Editing a nanobody against the Holliday junction resolvase RecU

The target is the Holliday junction resolvase RecU from Staphylococcaceae: MNRKQANRGKWFETVIGNINRVYKQKNIAIIDKVATPISYNTRTGKARYQEKSTVDFVGCNNKGKYIAFDTKEVKIKNLPLKNVSDHQVKYLNDTKRMGAEAFLLVLFRYNDTCFKLDIDQFNDFKKQHERKSIPYEWFNENAELVRSGNGVIFDYLTDVDHIEN

The starting nanobody, numbered sequentially along its chain, is: QVQLQESGGGLVQAGGSLRLSCAASGSTSSIWVTGWYRQAPGKEREQVAGIFSNGFTDYADSVKGRFTISRDNDTVYLQMNSLKPEDTAVYYCAALAMVTGRRGGARRYWGQGTQVTVSS

Predicted structure:
């Protein structure tokens, strides 16, 4: 498989990356994308992605708070729990324990609706339900809807210093 | 309430060039990103290029160096050079707009598409 395969489902990450550029420009936050490690097989000439030990995005907001999150983009009306790897959950839990803002950003492609799901909410759902996925209706009733603001379409950082707040 | 109208598709020989246009009308100030997507027979629709309201651009690896996205007022262009048969697809313009006073923070609008056919 090639670089084209590795880039599937990257639209939401690209959108978030551009939002992060605006956040930097406005002194709201410095958020960087964590690179996915690659291994290369010299015998076959093939490259493959290695499993990350962290999440997609990490950084710091203008209040000095560590920010860590992963992005999930789904075409169906639920988020399969298996789409959030054990390594991602562990990292988010560990950083949350240290006082970070640790969450998932979940985009439902059918209506372009983005939710912010705190890692504690994700863990509570797993403990309280014998389901293999989180339905859209649960997000709509329980998760934070990400709105436009600060010149970006998905203004996902809410606990920051704002001039107008 | 954004309408998108594509133009500029057609038939071209491999190695040739085409320029696609996407004219936006309606609530165009709400547009945060405009992009070109394509769908070849039997394949999923894929993003080709995007241009953000702040001027930043992004490209699929398969078109980097050959395609250029640009904006002049409410019209977004895709200059396609060094075309290959594998670029043959229906090309769609899409915009993602900020929505005020709504539950969601975004709304996507699509054009109807324009056929690009690259003969070998």

Every structure and binding change described here is a computer prediction, not a measurement.

1. V99Y and A106V, both in CDR3, together come out behind the starting template in the prediction. V99 only grazes target S148, and Y99 finds no steady partner. V106 lies against target I153 and F154 as the alanine does, but binder R102 loses its backbone hydrogen bond to target R147. The bulkier side chains may disturb the loop, though neither can be blamed individually.

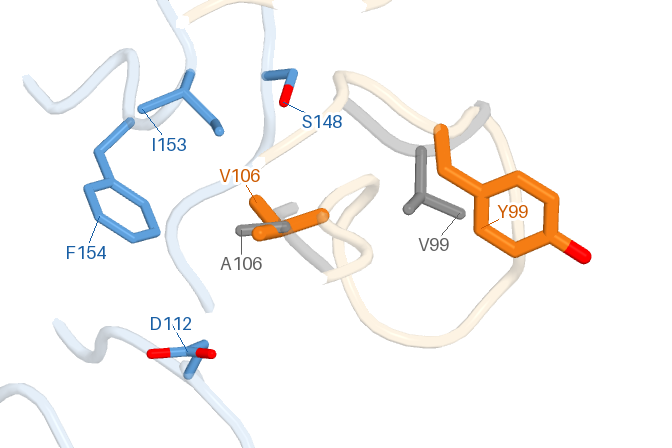
A106V and V99Y near target D112, S148, I153 and F154, with old side chains in gray, new ones in orange and target residues in blue. Throughout, dashed lines are the polar contacts of just the one model drawn; the discussion ignores those that don't recur across predictions.

2. W32Y in CDR1 leaves predicted affinity about level, so the template keeps W32. The tryptophan covers target V15, N18, I19, V152 and I153 and hydrogen bonds to the G151 backbone. Tyrosine gives up V15 and G151 but keeps the rest and hydrogen bonds to N18, apparently an even trade.

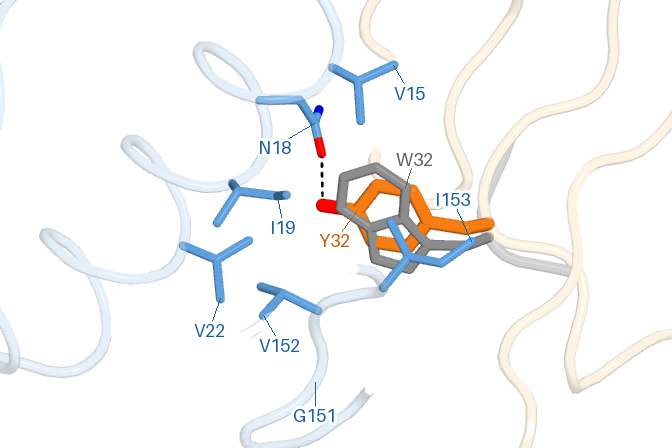
W32Y among target V15, N18, I19, G151, V152 and I153.

3. W32R with F52R in CDR2 is predicted to weaken binding drastically, and the complex cannot be placed reliably. In the template, F52 rests on T14, V15 and N18 of a target helix, close to the W32 site. Swapping both rings for charged side chains probably suits this largely nonpolar surface poorly.

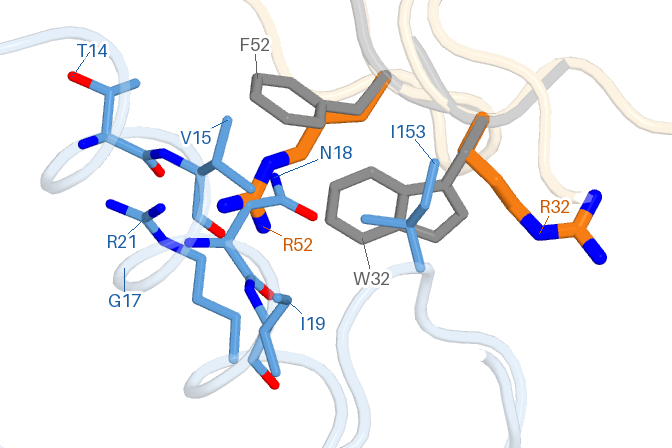
W32R and F52R overlaid on the template's pose, near target T14, V15, N18, I19 and I153.

4. F52D plus G105V in CDR3 ranks far lower, again with no trustworthy binding arrangement. Aspartate removes the ring that sits on the target helix, while valine adds bulk where the glycine backbone hydrogen bonds to target S148. Either edit could be responsible.

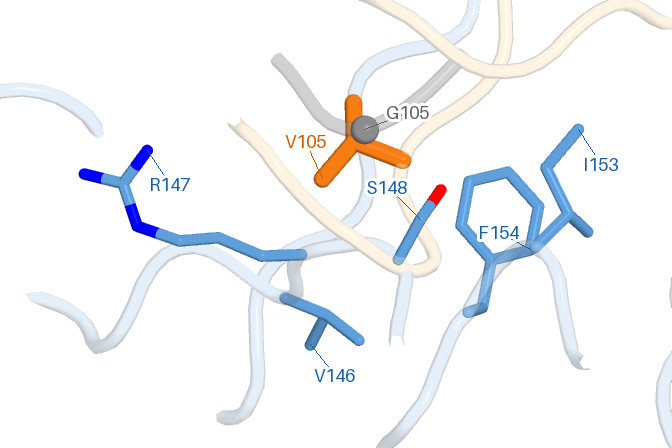
G105V overlaid on the template's pose, beside target V146, R147 and S148.

5. With F52Y and F56G, both in CDR2, predicted affinity falls. Y52 still touches target N18 but loses T14 and V15. G56 has no side chain to replace the phenylalanine's contact with target N18 and R21. Less of the helix is covered, which likely explains the drop, but the two effects cannot be separated.

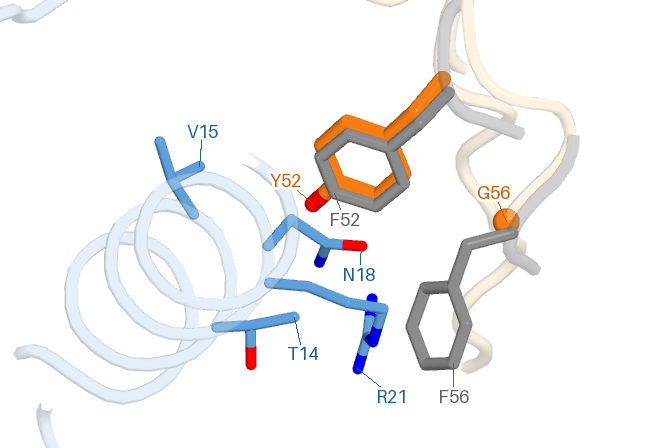
F52Y and F56G facing target T14, V15, N18 and R21.

6. D58F in CDR2 is predicted to strengthen binding, and this design becomes the template. The aspartate touches only target T14, whereas phenylalanine also reaches W11. A ring is plausibly a better partner than a carboxylate for the target's tryptophan and the threonine's methyl group. Binder D61 also picks up a salt bridge with target K10.

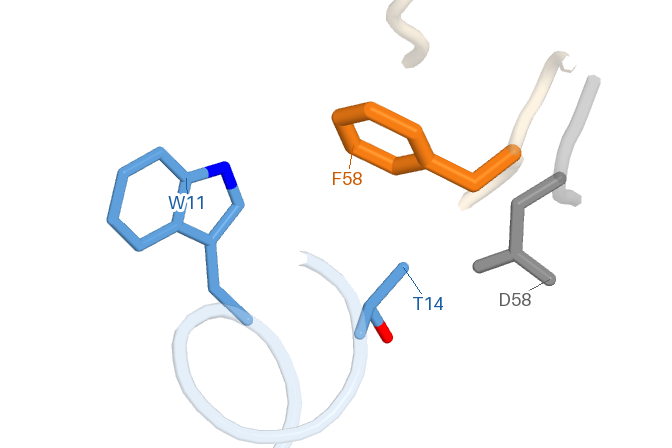
D58F beside target W11 and T14.

7. N54D in CDR2 ranks lower than the template. D54 keeps the asparagine's hydrogen bond to target N18 and adds a salt bridge with R21, and binder W32 gains contact with N18. These contacts do not explain the loss, a reminder that an extra salt bridge need not improve a design.

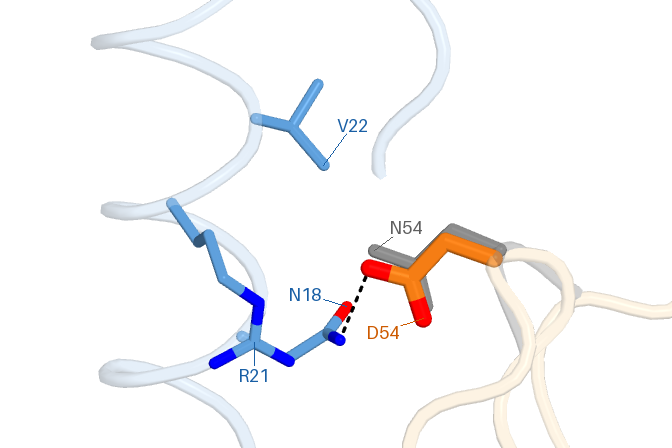
N54D near target N18, R21 and V22.

8. A106E sends predicted affinity down sharply and leaves the binding arrangement uncertain. The alanine's methyl group nestles against target I153 and F154. Glutamate is probably too large and too polar for that spot, and it may also be repelled by nearby target D112.

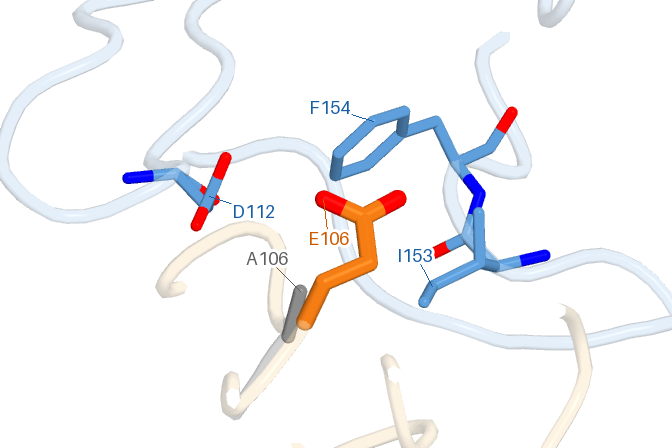
A106E overlaid on the template's pose, near target D112, I153 and F154.

9. F52M comes out behind in the prediction. Methionine touches target T14, V15 and N18 just as phenylalanine does, so the partners alone give no reason. A flat, rigid ring may fit this helix face better than a flexible chain of similar hydrophobicity.

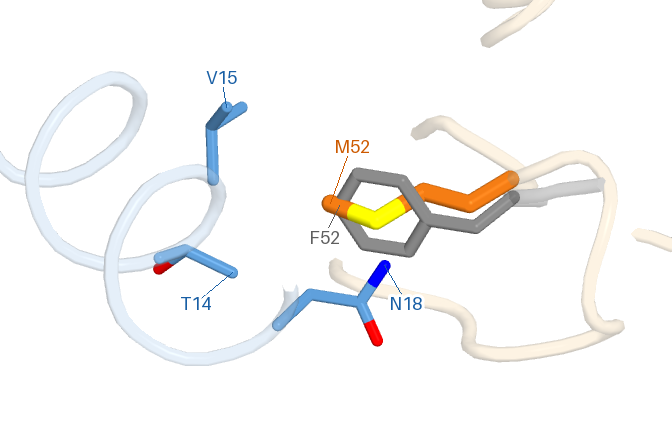
F52M against target T14, V15 and N18.

10. W32N is predicted to weaken binding. Asparagine holds on to target I153 but loses V15, I19, V152 and the hydrogen bond to the G151 backbone. A short polar side chain seems unable to span the gap between the target's helix and its loop.

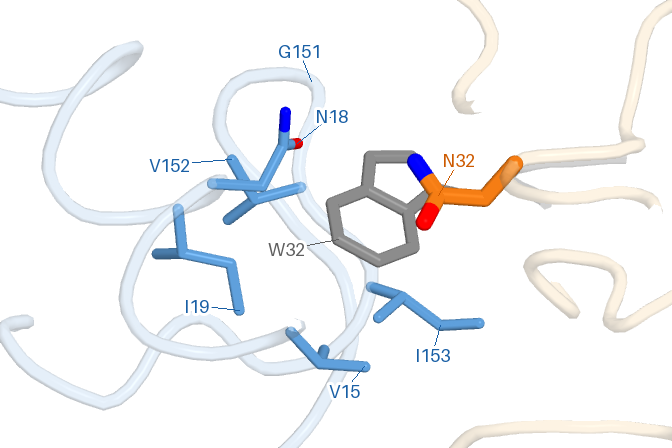
W32N among target V15, I19, G151, V152 and I153.

11. W32Y combined with R103Q in CDR3 ranks higher, and both edits enter the template. Y32 again trades target V15 and the G151 bond for packing and a hydrogen bond at N18. R103 merely brushes target R147, and Q103 brushes L145 and R147. Removing a positive charge near R147 might help, but R103Q is never tried alone and design 2 tested W32Y on a different template, so the gain belongs to the pair.

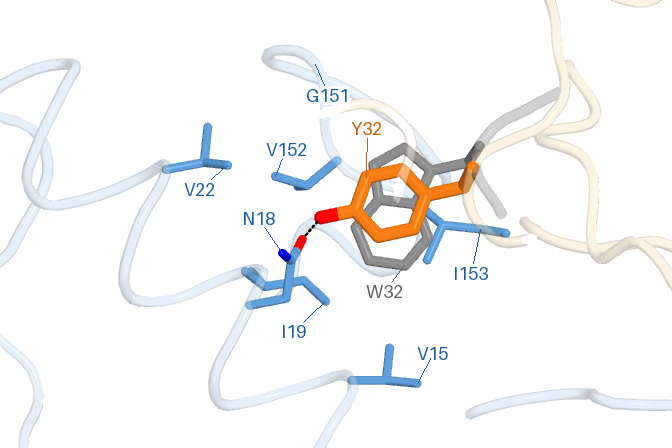
W32Y between target V15, N18 and I19 and target G151, V152 and I153.

12. Y32H lands far behind the template in the prediction. Histidine retains only target I153, losing I19, V152 and both the packing and the hydrogen bond at N18. The pattern resembles W32N and suggests that aromatic character is not enough here: the side chain also needs size and nonpolar surface.

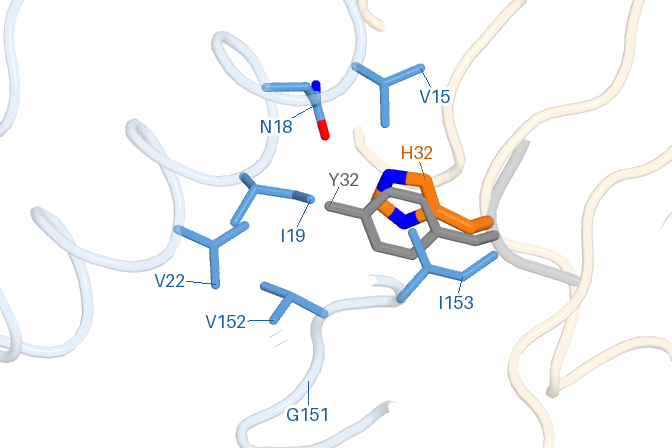
Y32H near target N18, I19, V152 and I153.

13. Predicted affinity falls steeply with N54K. The hydrogen bond to target N18 disappears, and lysine makes no lasting contact in its place. Since aspartate also does worse, a short neutral amide appears to suit this position better than either charge.

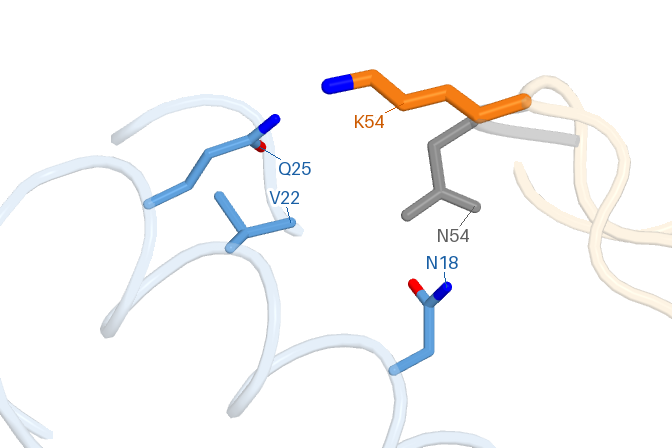
N54K near target N18, V22 and Q25.

14. F52I ranks much lower. Isoleucine keeps target N18 but lets go of T14 and V15, and binder Y32 stops packing against N18 too. Read alongside F52M, this suggests that the shape of phenylalanine matters as well as its hydrophobicity.

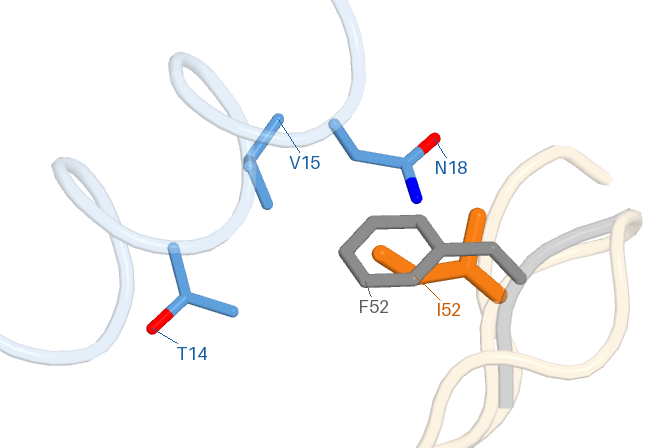
F52I facing target T14, V15 and N18.

15. A106L and R108Q, both in CDR3, are together predicted to weaken binding severely, and no dependable complex emerges. Leucine may crowd the spot alanine occupies against target I153 and F154, while glutamine cannot form the arginine's salt bridge with target D112. The share of each is unknown.

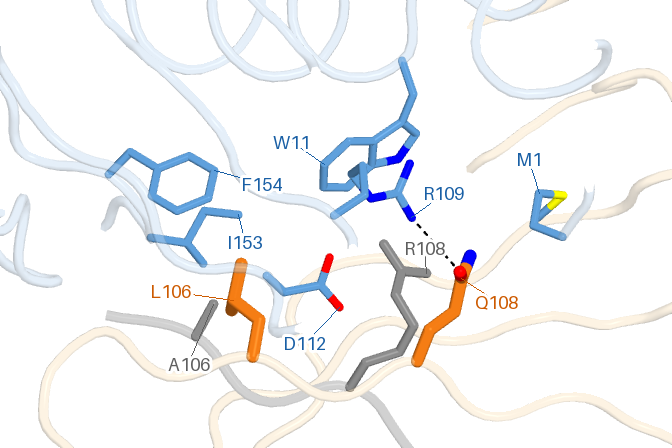
A106L and R108Q near target R109, D112, I153 and F154.

16. L96F in CDR3 comes out ahead in the prediction and joins the template. Leucine touches target W11, D112 and I153, while phenylalanine touches only W11, but the rest of the loop bonds differently. The binder's V99 backbone now hydrogen bonds to target S148 in place of G105, and new backbone-to-backbone bonds link binder G105 to target V146 and binder A106 to target D112. The gain may come from the aromatic pairing, a better-seated CDR3, or both.

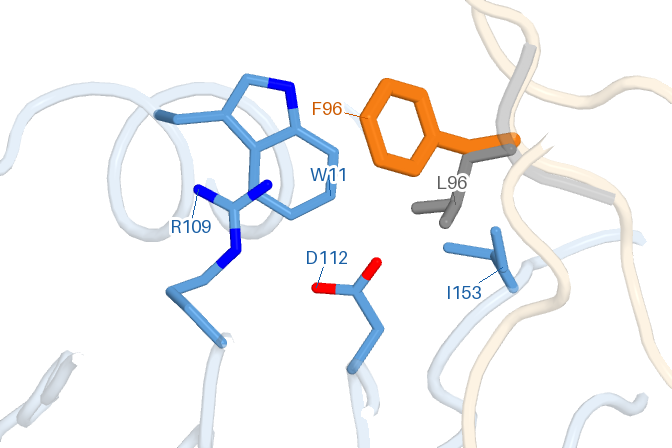
L96F near target W11, R109, D112 and I153.

17. F56E with R108T lowers predicted affinity. E56 stays against target R21 and adds a salt bridge to it, plus a hydrogen bond to N18. T108 only hydrogen bonds to target D112, losing the arginine's salt bridge and its bond to the R109 backbone, though also its repulsion with R109. Elsewhere, binder F96 gains target I153 and F154, but Y32 loses target I19, M98 loses target V152, and V99 loses its bond to target S148. The losses seem to outweigh the gains, with neither edit singled out.

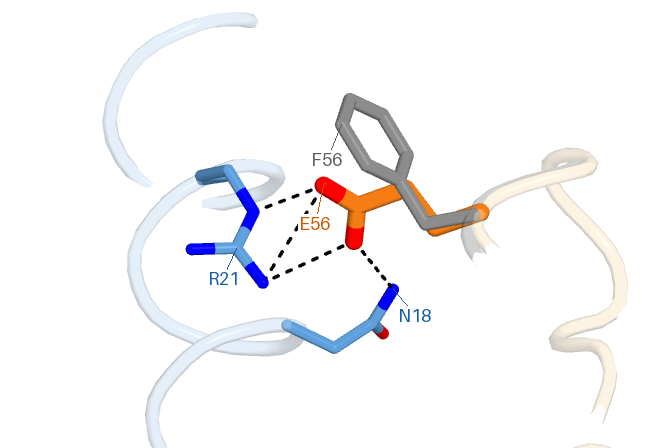
F56E beside target N18 and R21.

18. V99S makes no clear difference to predicted binding, so the template keeps valine. Serine preserves the backbone hydrogen bond to target S148 and adds another through its hydroxyl, but the bond between binder G105 and target V146 is lost. The two changes may cancel.

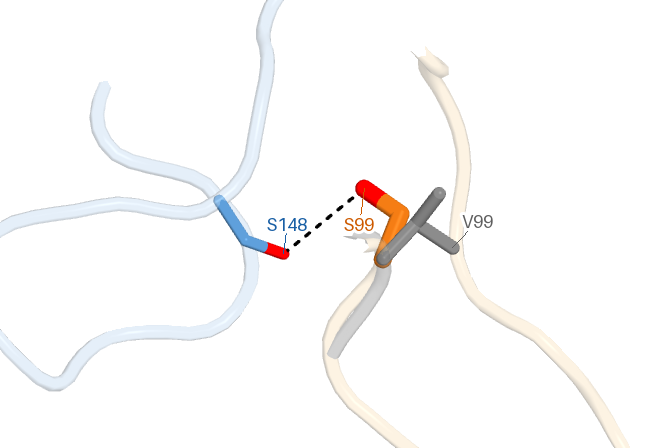
V99S beside target S148.

The best design overall is design 16, which carries W32Y, D58F, L96F and R103Q. It ranks far above the starting nanobody in predicted binding, and its interface is modelled with confidence. Its sequence is: QVQLQESGGGLVQAGGSLRLSCAASGSTSSIYVTGWYRQAPGKEREQVAGIFSNGFTFYADSVKGRFTISRDNDTVYLQMNSLKPEDTAVYYCAAFAMVTGRQGGARRYWGQGTQVTVSS

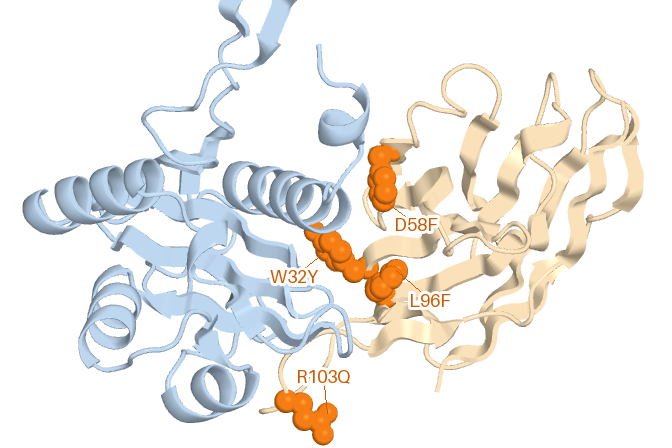
The whole final complex, with the target in pale blue, the binder in pale orange and the side chains that differ from the start as orange spheres.

Against RecU, the predictions favor aromatic side chains along the target helix from W11 to R21. Binder position 32 wants tyrosine or tryptophan, large enough to reach from that helix to target V152 and I153. Position 52 prefers phenylalanine over methionine or isoleucine, and phenylalanines at 58 and 96 each improve the prediction while touching target W11. The neutral N54 is favored as a hydrogen-bond partner for target N18. F56 on target R21 is worth retaining, although it is only ever replaced alongside another edit.

In CDR3, the predictions favor backbone hydrogen bonds to target V146, R147, S148 and D112, with binder M98 and the small A106 lying against target I153. Position 99 accepts valine or serine. Binder G105, and R108 with its salt bridge to target D112, are sensible to keep, though the evidence again comes from paired edits. The things to avoid are smaller polar residues at 32, replacing the ring at 52, either charge at 54, and charge or, probably, extra bulk at 106. Neither design that adds a salt bridge to target R21 comes out ahead in the prediction, so close nonpolar fit and backbone pairing look like the better investment.